A largely helical surface that mixes nonpolar side chains with acids and amides poses a chemical problem: a binder must cover the greasy parts without leaving the polar groups stripped of water and unpaired. Such a site, on an OmpH family outer membrane protein from an Acidobacteriota bacterium, was the target for an 83-residue minibinder. Nothing was measured in the lab; every structure and outcome here was computed.

Target sequence: MLGYLKGKQSMKVSCVVAMSVFALGVGTGQVWAAGQVAQVSLPEGAVVAWVNVPEIAAVSASGQELAGQVQALNEEKISEINAMNTELQASQEKLEQGGTVMSETAAAQLQRDIGRLQIDIQRATEDAQVEVQTLTEELQIDFQDSLMPIIGEIAAEKQLHLVLSVTDSGLVWTLPGLNITADVIARFDAAYAASGSDDQP

Starting binder, which served as the first lead: SYDRLRDAVENASLEQVMSVMFFLMPGGLQAQPQLDQVMQQDPEAGDQLLVQQFRQFLDQFDLTDEEKERLVEAFRRKIRESR

## Trial 1: F61->L

With F61->L, the binder was expected to bind less tightly, and the start remained the current lead. Binder F61, in the loop after helix 4, had rested against target P54, E55 and A58. Leucine is also nonpolar but lacks the broad ring, so it may have covered too little in this setting. The variant could not be placed reliably on the target, leaving its contacts unknown.

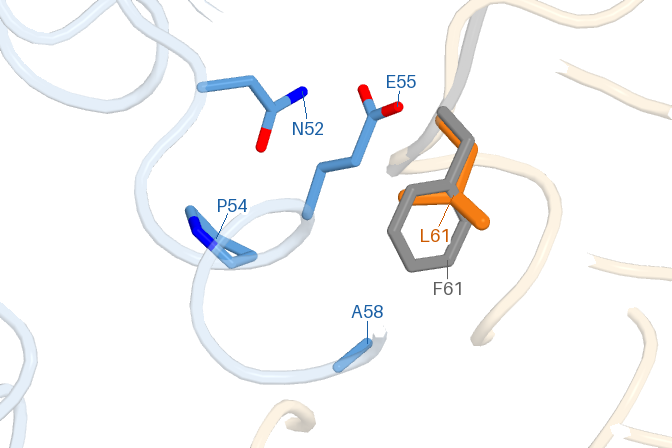
F61->L laid onto the earlier pose near target N52, P54, E55 and A58, with the old side chain gray, the new one orange and target residues blue. Here and below, any dashes link polar atoms that lie close in one sampled model; the text counts only contacts that most of the models share.

## Trial 2: L5->F

The L5->F variant was predicted to be a weaker binder than the current lead and was dropped. Binder L5, in helix 1, had made a hydrophobic contact with target V59. No dependable pose emerged with phenylalanine, whose larger, rigid ring may have fitted poorly against the branched valine.

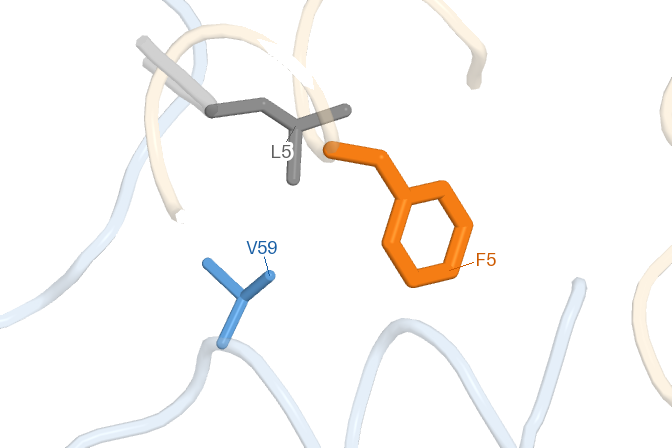
L5->F beside target V59.

## Trial 3: L5->N/E15->I

L5->N/E15->I in the binder was expected to lower affinity for the target, and neither change was kept. Asparagine put a polar amide where leucine had met target V59, while isoleucine replaced a helix 2 acid that had only grazed target Q71. Losing the hydrophobic partner for V59 was a plausible cost, but the pose was uncertain and the changes were not tested separately.

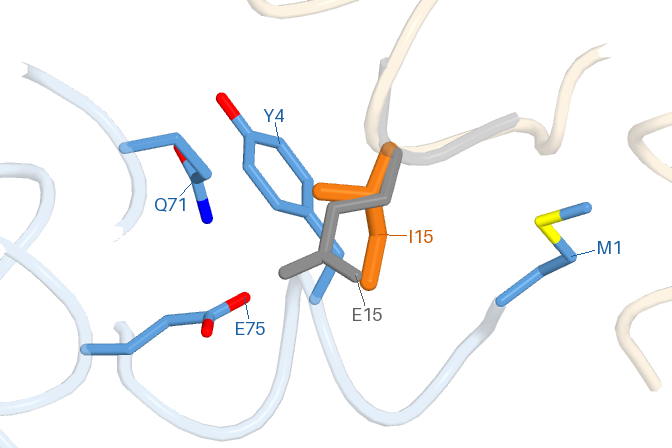
E15->I laid onto the earlier pose, with target M1, Y4, Q71 and E75.

## Trial 4: S1->N/Q30->Y

With S1->N/Q30->Y, the binder was expected to bind less tightly, so the current lead stood. Its N-terminal S1 had hydrogen-bonded to target E55, and its Q30, in helix 3, had lain against target M19. Both replacements can still form hydrogen bonds but need more room. Without a trustworthy model of the complex, neither could be singled out.

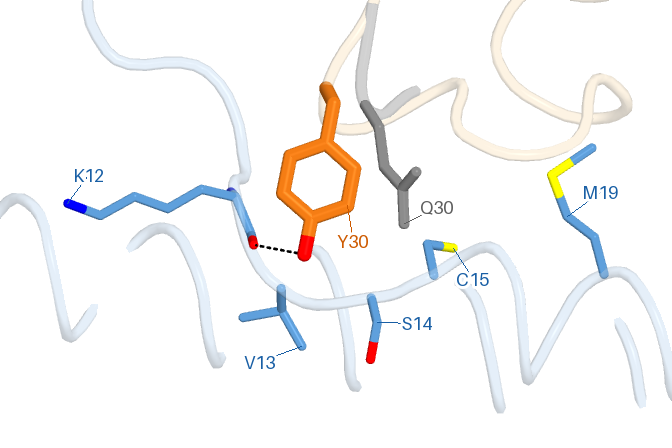
Q30->Y near target K12, V13, S14, C15 and M19.

## Trial 5: F23->Y/D36->N

The F23->Y/D36->N variant was predicted to bind more weakly than the current lead and was set aside. Binder F23, in helix 2, had nestled among target A67, T136 and Q140, whereas binder D36, in helix 3, had no lasting partner. Tyrosine adds a hydroxyl that is costly to bury unpaired. That may have mattered, although the variant had no clear pose and an effect of neutralizing D36 could not be excluded.

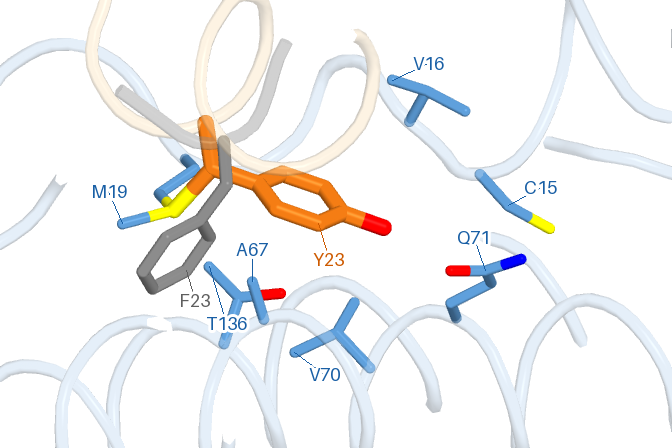
F23->Y among target residues including A67, V70, Q71 and T136.

## Trial 6: L5->W/L29->I

L5->W/L29->I was expected to reduce affinity, and both leucines stayed. Binder L5 had contacted target V59, and binder L29, in helix 3, had contacted target A18. Tryptophan is much bulkier than leucine, while isoleucine branches closer to the backbone and suits a helix less well. The result fitted the idea that an aromatic ring was unwelcome at position 5, but there was no reliable pose to confirm it.

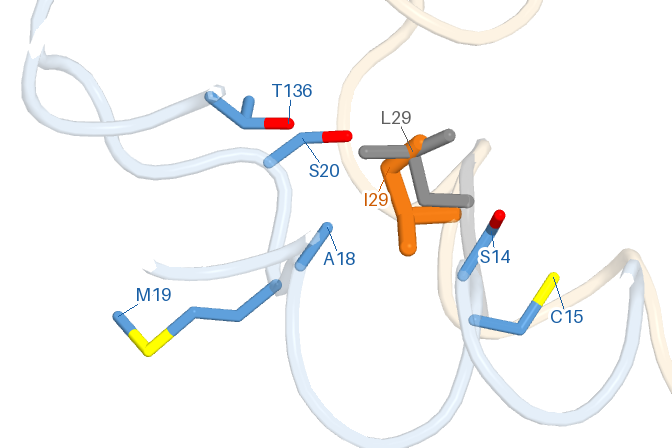
L29->I laid onto the earlier pose, near target residues including A18, M19, S20 and T136.

## Trial 7: S13->V/F22->M

With S13->V/F22->M, the binder was expected to hold the target less tightly, and the pair was discarded. Binder S13 sat in a loop with no consistent target contact, and binder F22, in helix 2, only brushed target S20. These contacts did not explain the loss, and the variant's placement was unresolved.

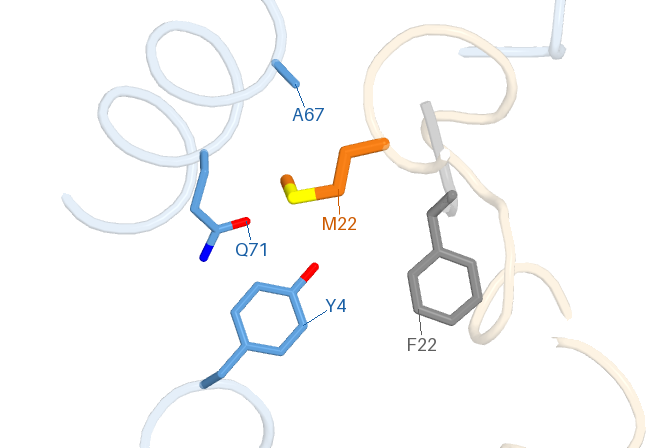
F22->M laid onto the earlier pose, with target Y4, A67 and Q71.

## Trial 8: S1->Y

The S1->Y variant was modelled as a weaker binder than the current lead, so serine was retained. The small terminal residue had formed a hydrogen bond with target E55. As with asparagine earlier, a larger side chain may have disturbed that arrangement, though the model settled on no convincing pose.

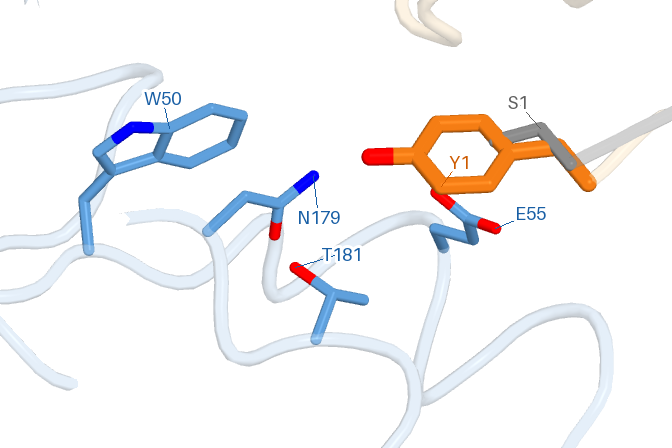
S1->Y laid onto the earlier pose, with target W50, E55, N179 and T181.

## Trial 9: A8->L

A8->L in the binder was expected to raise affinity for the target, and this variant became the current lead. Alanine, in helix 1, had just reached target Q64; leucine made light contact with A58 and V59 as well. The binder also shifted, bringing its L29 against target V70 and V132. The gain may have come from extra nonpolar surface near A58 and V59, from the new seating, or from both.

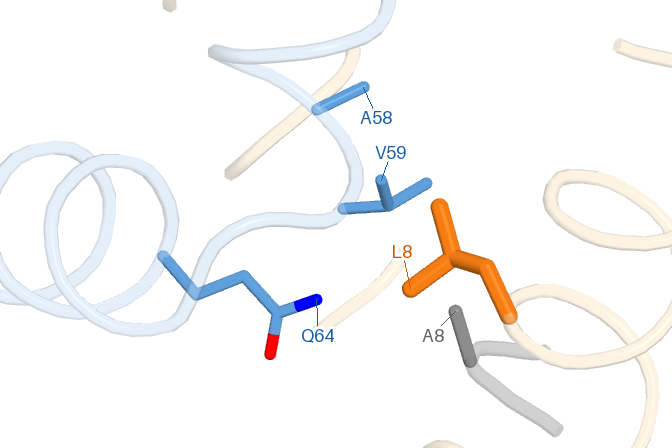
A8->L beside target A58, V59 and Q64.

## Trial 10: P33->Q/Q34->S

With P33->Q/Q34->S, the binder was expected to bind more tightly, and both changes joined L8 in the current lead. Neither helix 3 position held a steady target contact before or after. The pose moved and binder L29 came away from target V70 and T136, so the contacts offered no clear explanation. Replacing proline restores a backbone hydrogen-bond donor and might have altered the helix, but that change was not tested alone.

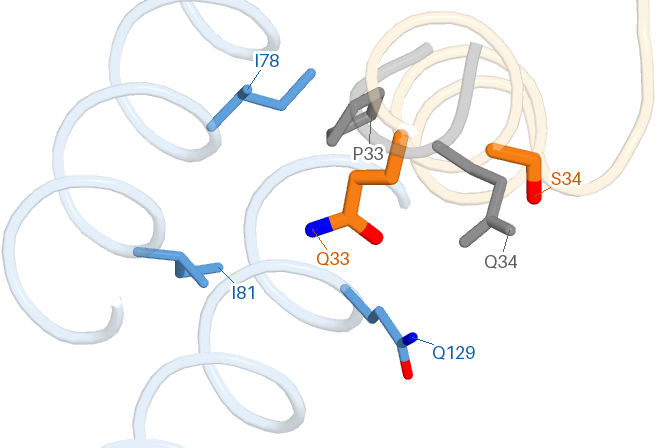
P33->Q/Q34->S near target I78, I81 and Q129, with the old binder laid onto the new pose.

## Trial 11: L8->A/D36->Q

The L8->A/D36->Q variant was predicted to be a weaker binder than the current lead and was not carried forward. By this stage, binder L8 sat against target V59, while binder D36 touched target Y4 and hydrogen-bonded to its backbone. In the variant's altered pose, alanine scarcely reached V59 and glutamine found no stable partner. Either loss could have contributed, and the first agreed with the earlier preference for leucine at position 8.

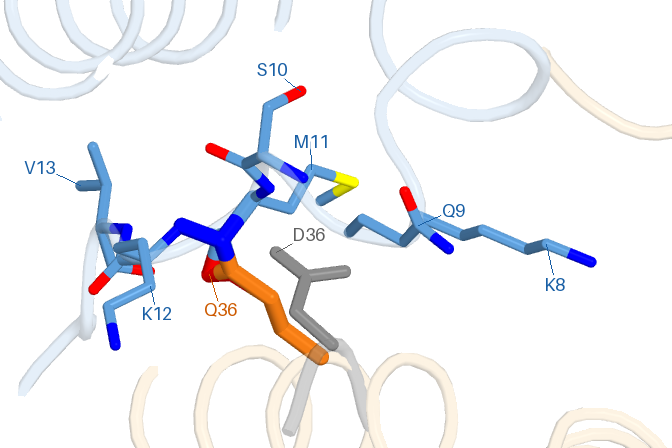
D36->Q near target K8 through V13, with the old binder laid onto the new pose.

## Trial 12: F61->L

F61->L, now in a binder carrying L8, Q33 and S34, was expected to lower affinity sharply, and the current lead was unchanged. Leucine still met target P54 and E55, as phenylalanine had. However, the binder moved, and its R4 lost a salt bridge to target E55 and a contact with A182 while picking up I185. The cost may therefore have lain in how the smaller side chain reseated this particular binder.

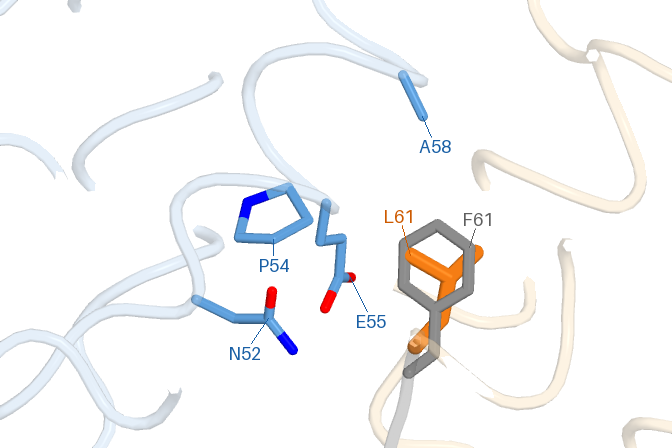
F61->L beside target N52, P54, E55 and A58.

## Trial 13: R4->F/F22->L

With R4->F/F22->L, the binder was expected to bind far less tightly, and both changes were rejected. Binder R4, in helix 1, had paired with target E55 and leaned on A182, while binder F22 had no persistent contact. Phenylalanine cannot form a salt bridge, which made the loss of arginine the likelier cause. The changes were not separated, however, and no credible pose was obtained.

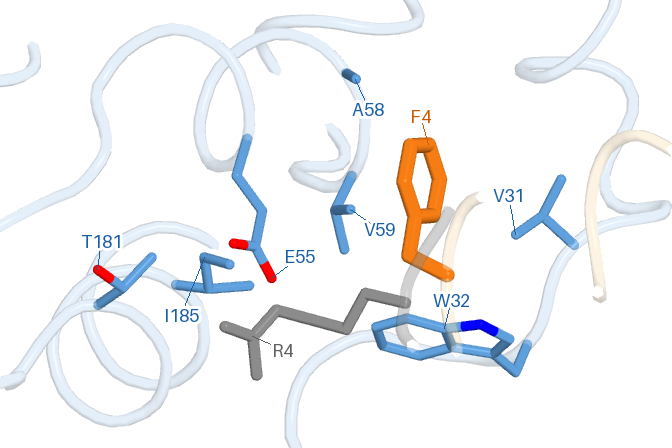
R4->F among target residues including E55, A58, V59, T181 and I185.

## Trial 14: L29->P

The L29->P variant was predicted to be a stronger binder than the current lead and replaced it. Leucine by then only skimmed target N74, whereas proline fitted against target V132 and Q133. As the pose adjusted, binder F23 gained contact with target L139 and a backbone hydrogen bond to Q140. Binder R4 reached target I185, though binder L8 lost its packing with V59. Proline often disrupts helices but is tolerated near their beginnings, and here its compact ring may have helped seat the start of helix 3.

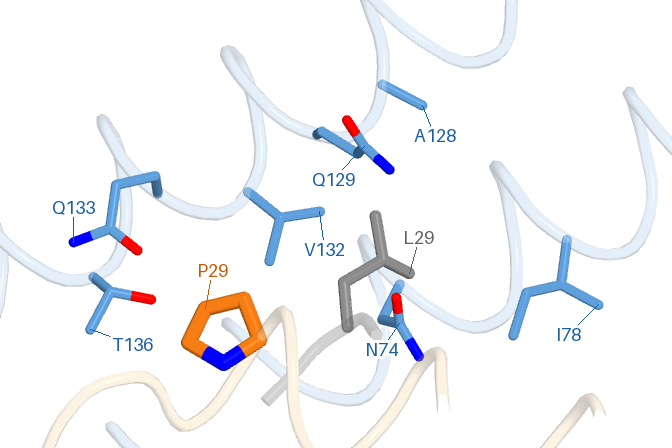
L29->P near target residues including N74, Q129, V132, Q133 and T136.

## Trial 15: L24->A/F61->L

L24->A/F61->L in the binder was expected to raise affinity, and both changes were kept. Alanine, in helix 2, preserved leucine's contacts with target A57 and A58. Binder L61 stayed against target P54 and E55 but lacked phenylalanine's contact with A58.

The binder shifted again. Its R4 left target E55, A182 and I185 for a salt bridge with D189 and a hydrogen bond to the backbone of V59, and its L5 settled against V59. Two smaller side chains may together have allowed this seating. Because F61->L had twice been unfavorable alone, its effect seemed to depend on its surroundings, but L24->A was never isolated and P29 had also arrived since those trials.

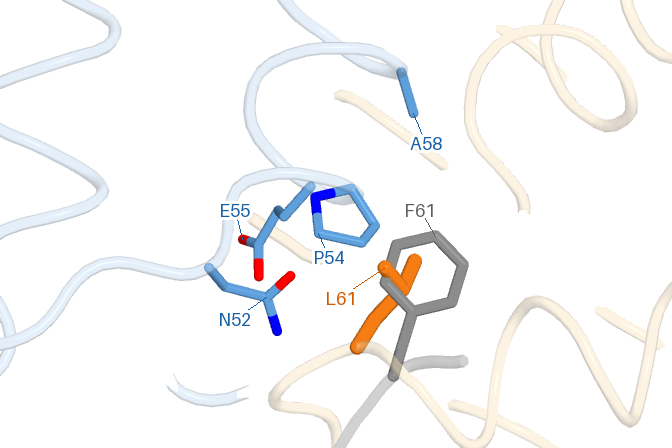
F61->L with target N52, P54, E55 and A58.

## The resulting design

The trial 15 variant was the best overall and was predicted to bind far better than the start. It carried A8->L/L24->A/L29->P/P33->Q/Q34->S/F61->L, and its interface was modelled with confidence.

Final sequence: SYDRLRDLVENASLEQVMSVMFFAMPGGPQAQQSLDQVMQQDPEAGDQLLVQQFRQFLDQLDLTDEEKERLVEAFRRKIRESR

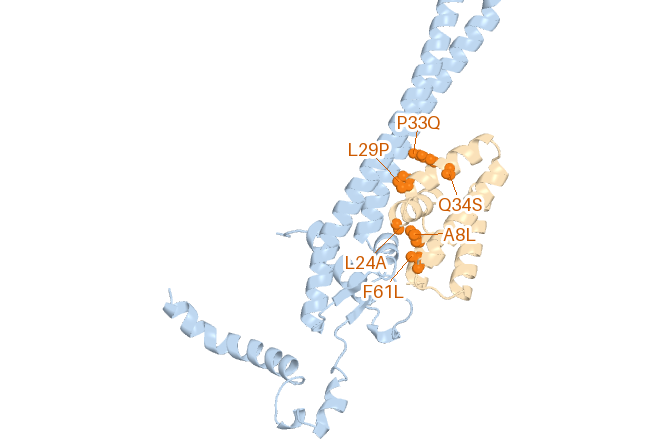
The whole final complex, with the target pale blue, the binder pale orange and side chains that differ from the start as orange spheres.

## What this target wants from a binder

The predictions favored nonpolar cover for target A57, A58 and V59, supplied in the final model by binder L5, V20, A24 and F57. Leucine was preferred at position 5, and over alanine at position 8. Binder F23 formed a second center of packing, among target G63, L66, A67, L139 and Q140, while a compact proline at position 29 met target Q133 and T136. Binder L61 covered target P54 and E55, but was favored only in the design that also had A24 and P29; in earlier settings, phenylalanine did better.

Around these patches, the favored designs kept polar partners. Arginine at position 4 paired with a target acid, first E55 and finally D189, and a small serine at position 1 sat by E55. In the final model, binder Q60 hydrogen-bonded through its backbone to target N52, and binder D62 to target N179.

Single changes argued against phenylalanine at position 5 and tyrosine at position 1. Paired changes argued, less directly, against asparagine or tryptophan at position 5, tyrosine at position 23, and an aromatic ring in place of the charge at position 4. Every predicted gain came with a shift in pose, so these preferences are best rechecked whenever other parts of the binder change.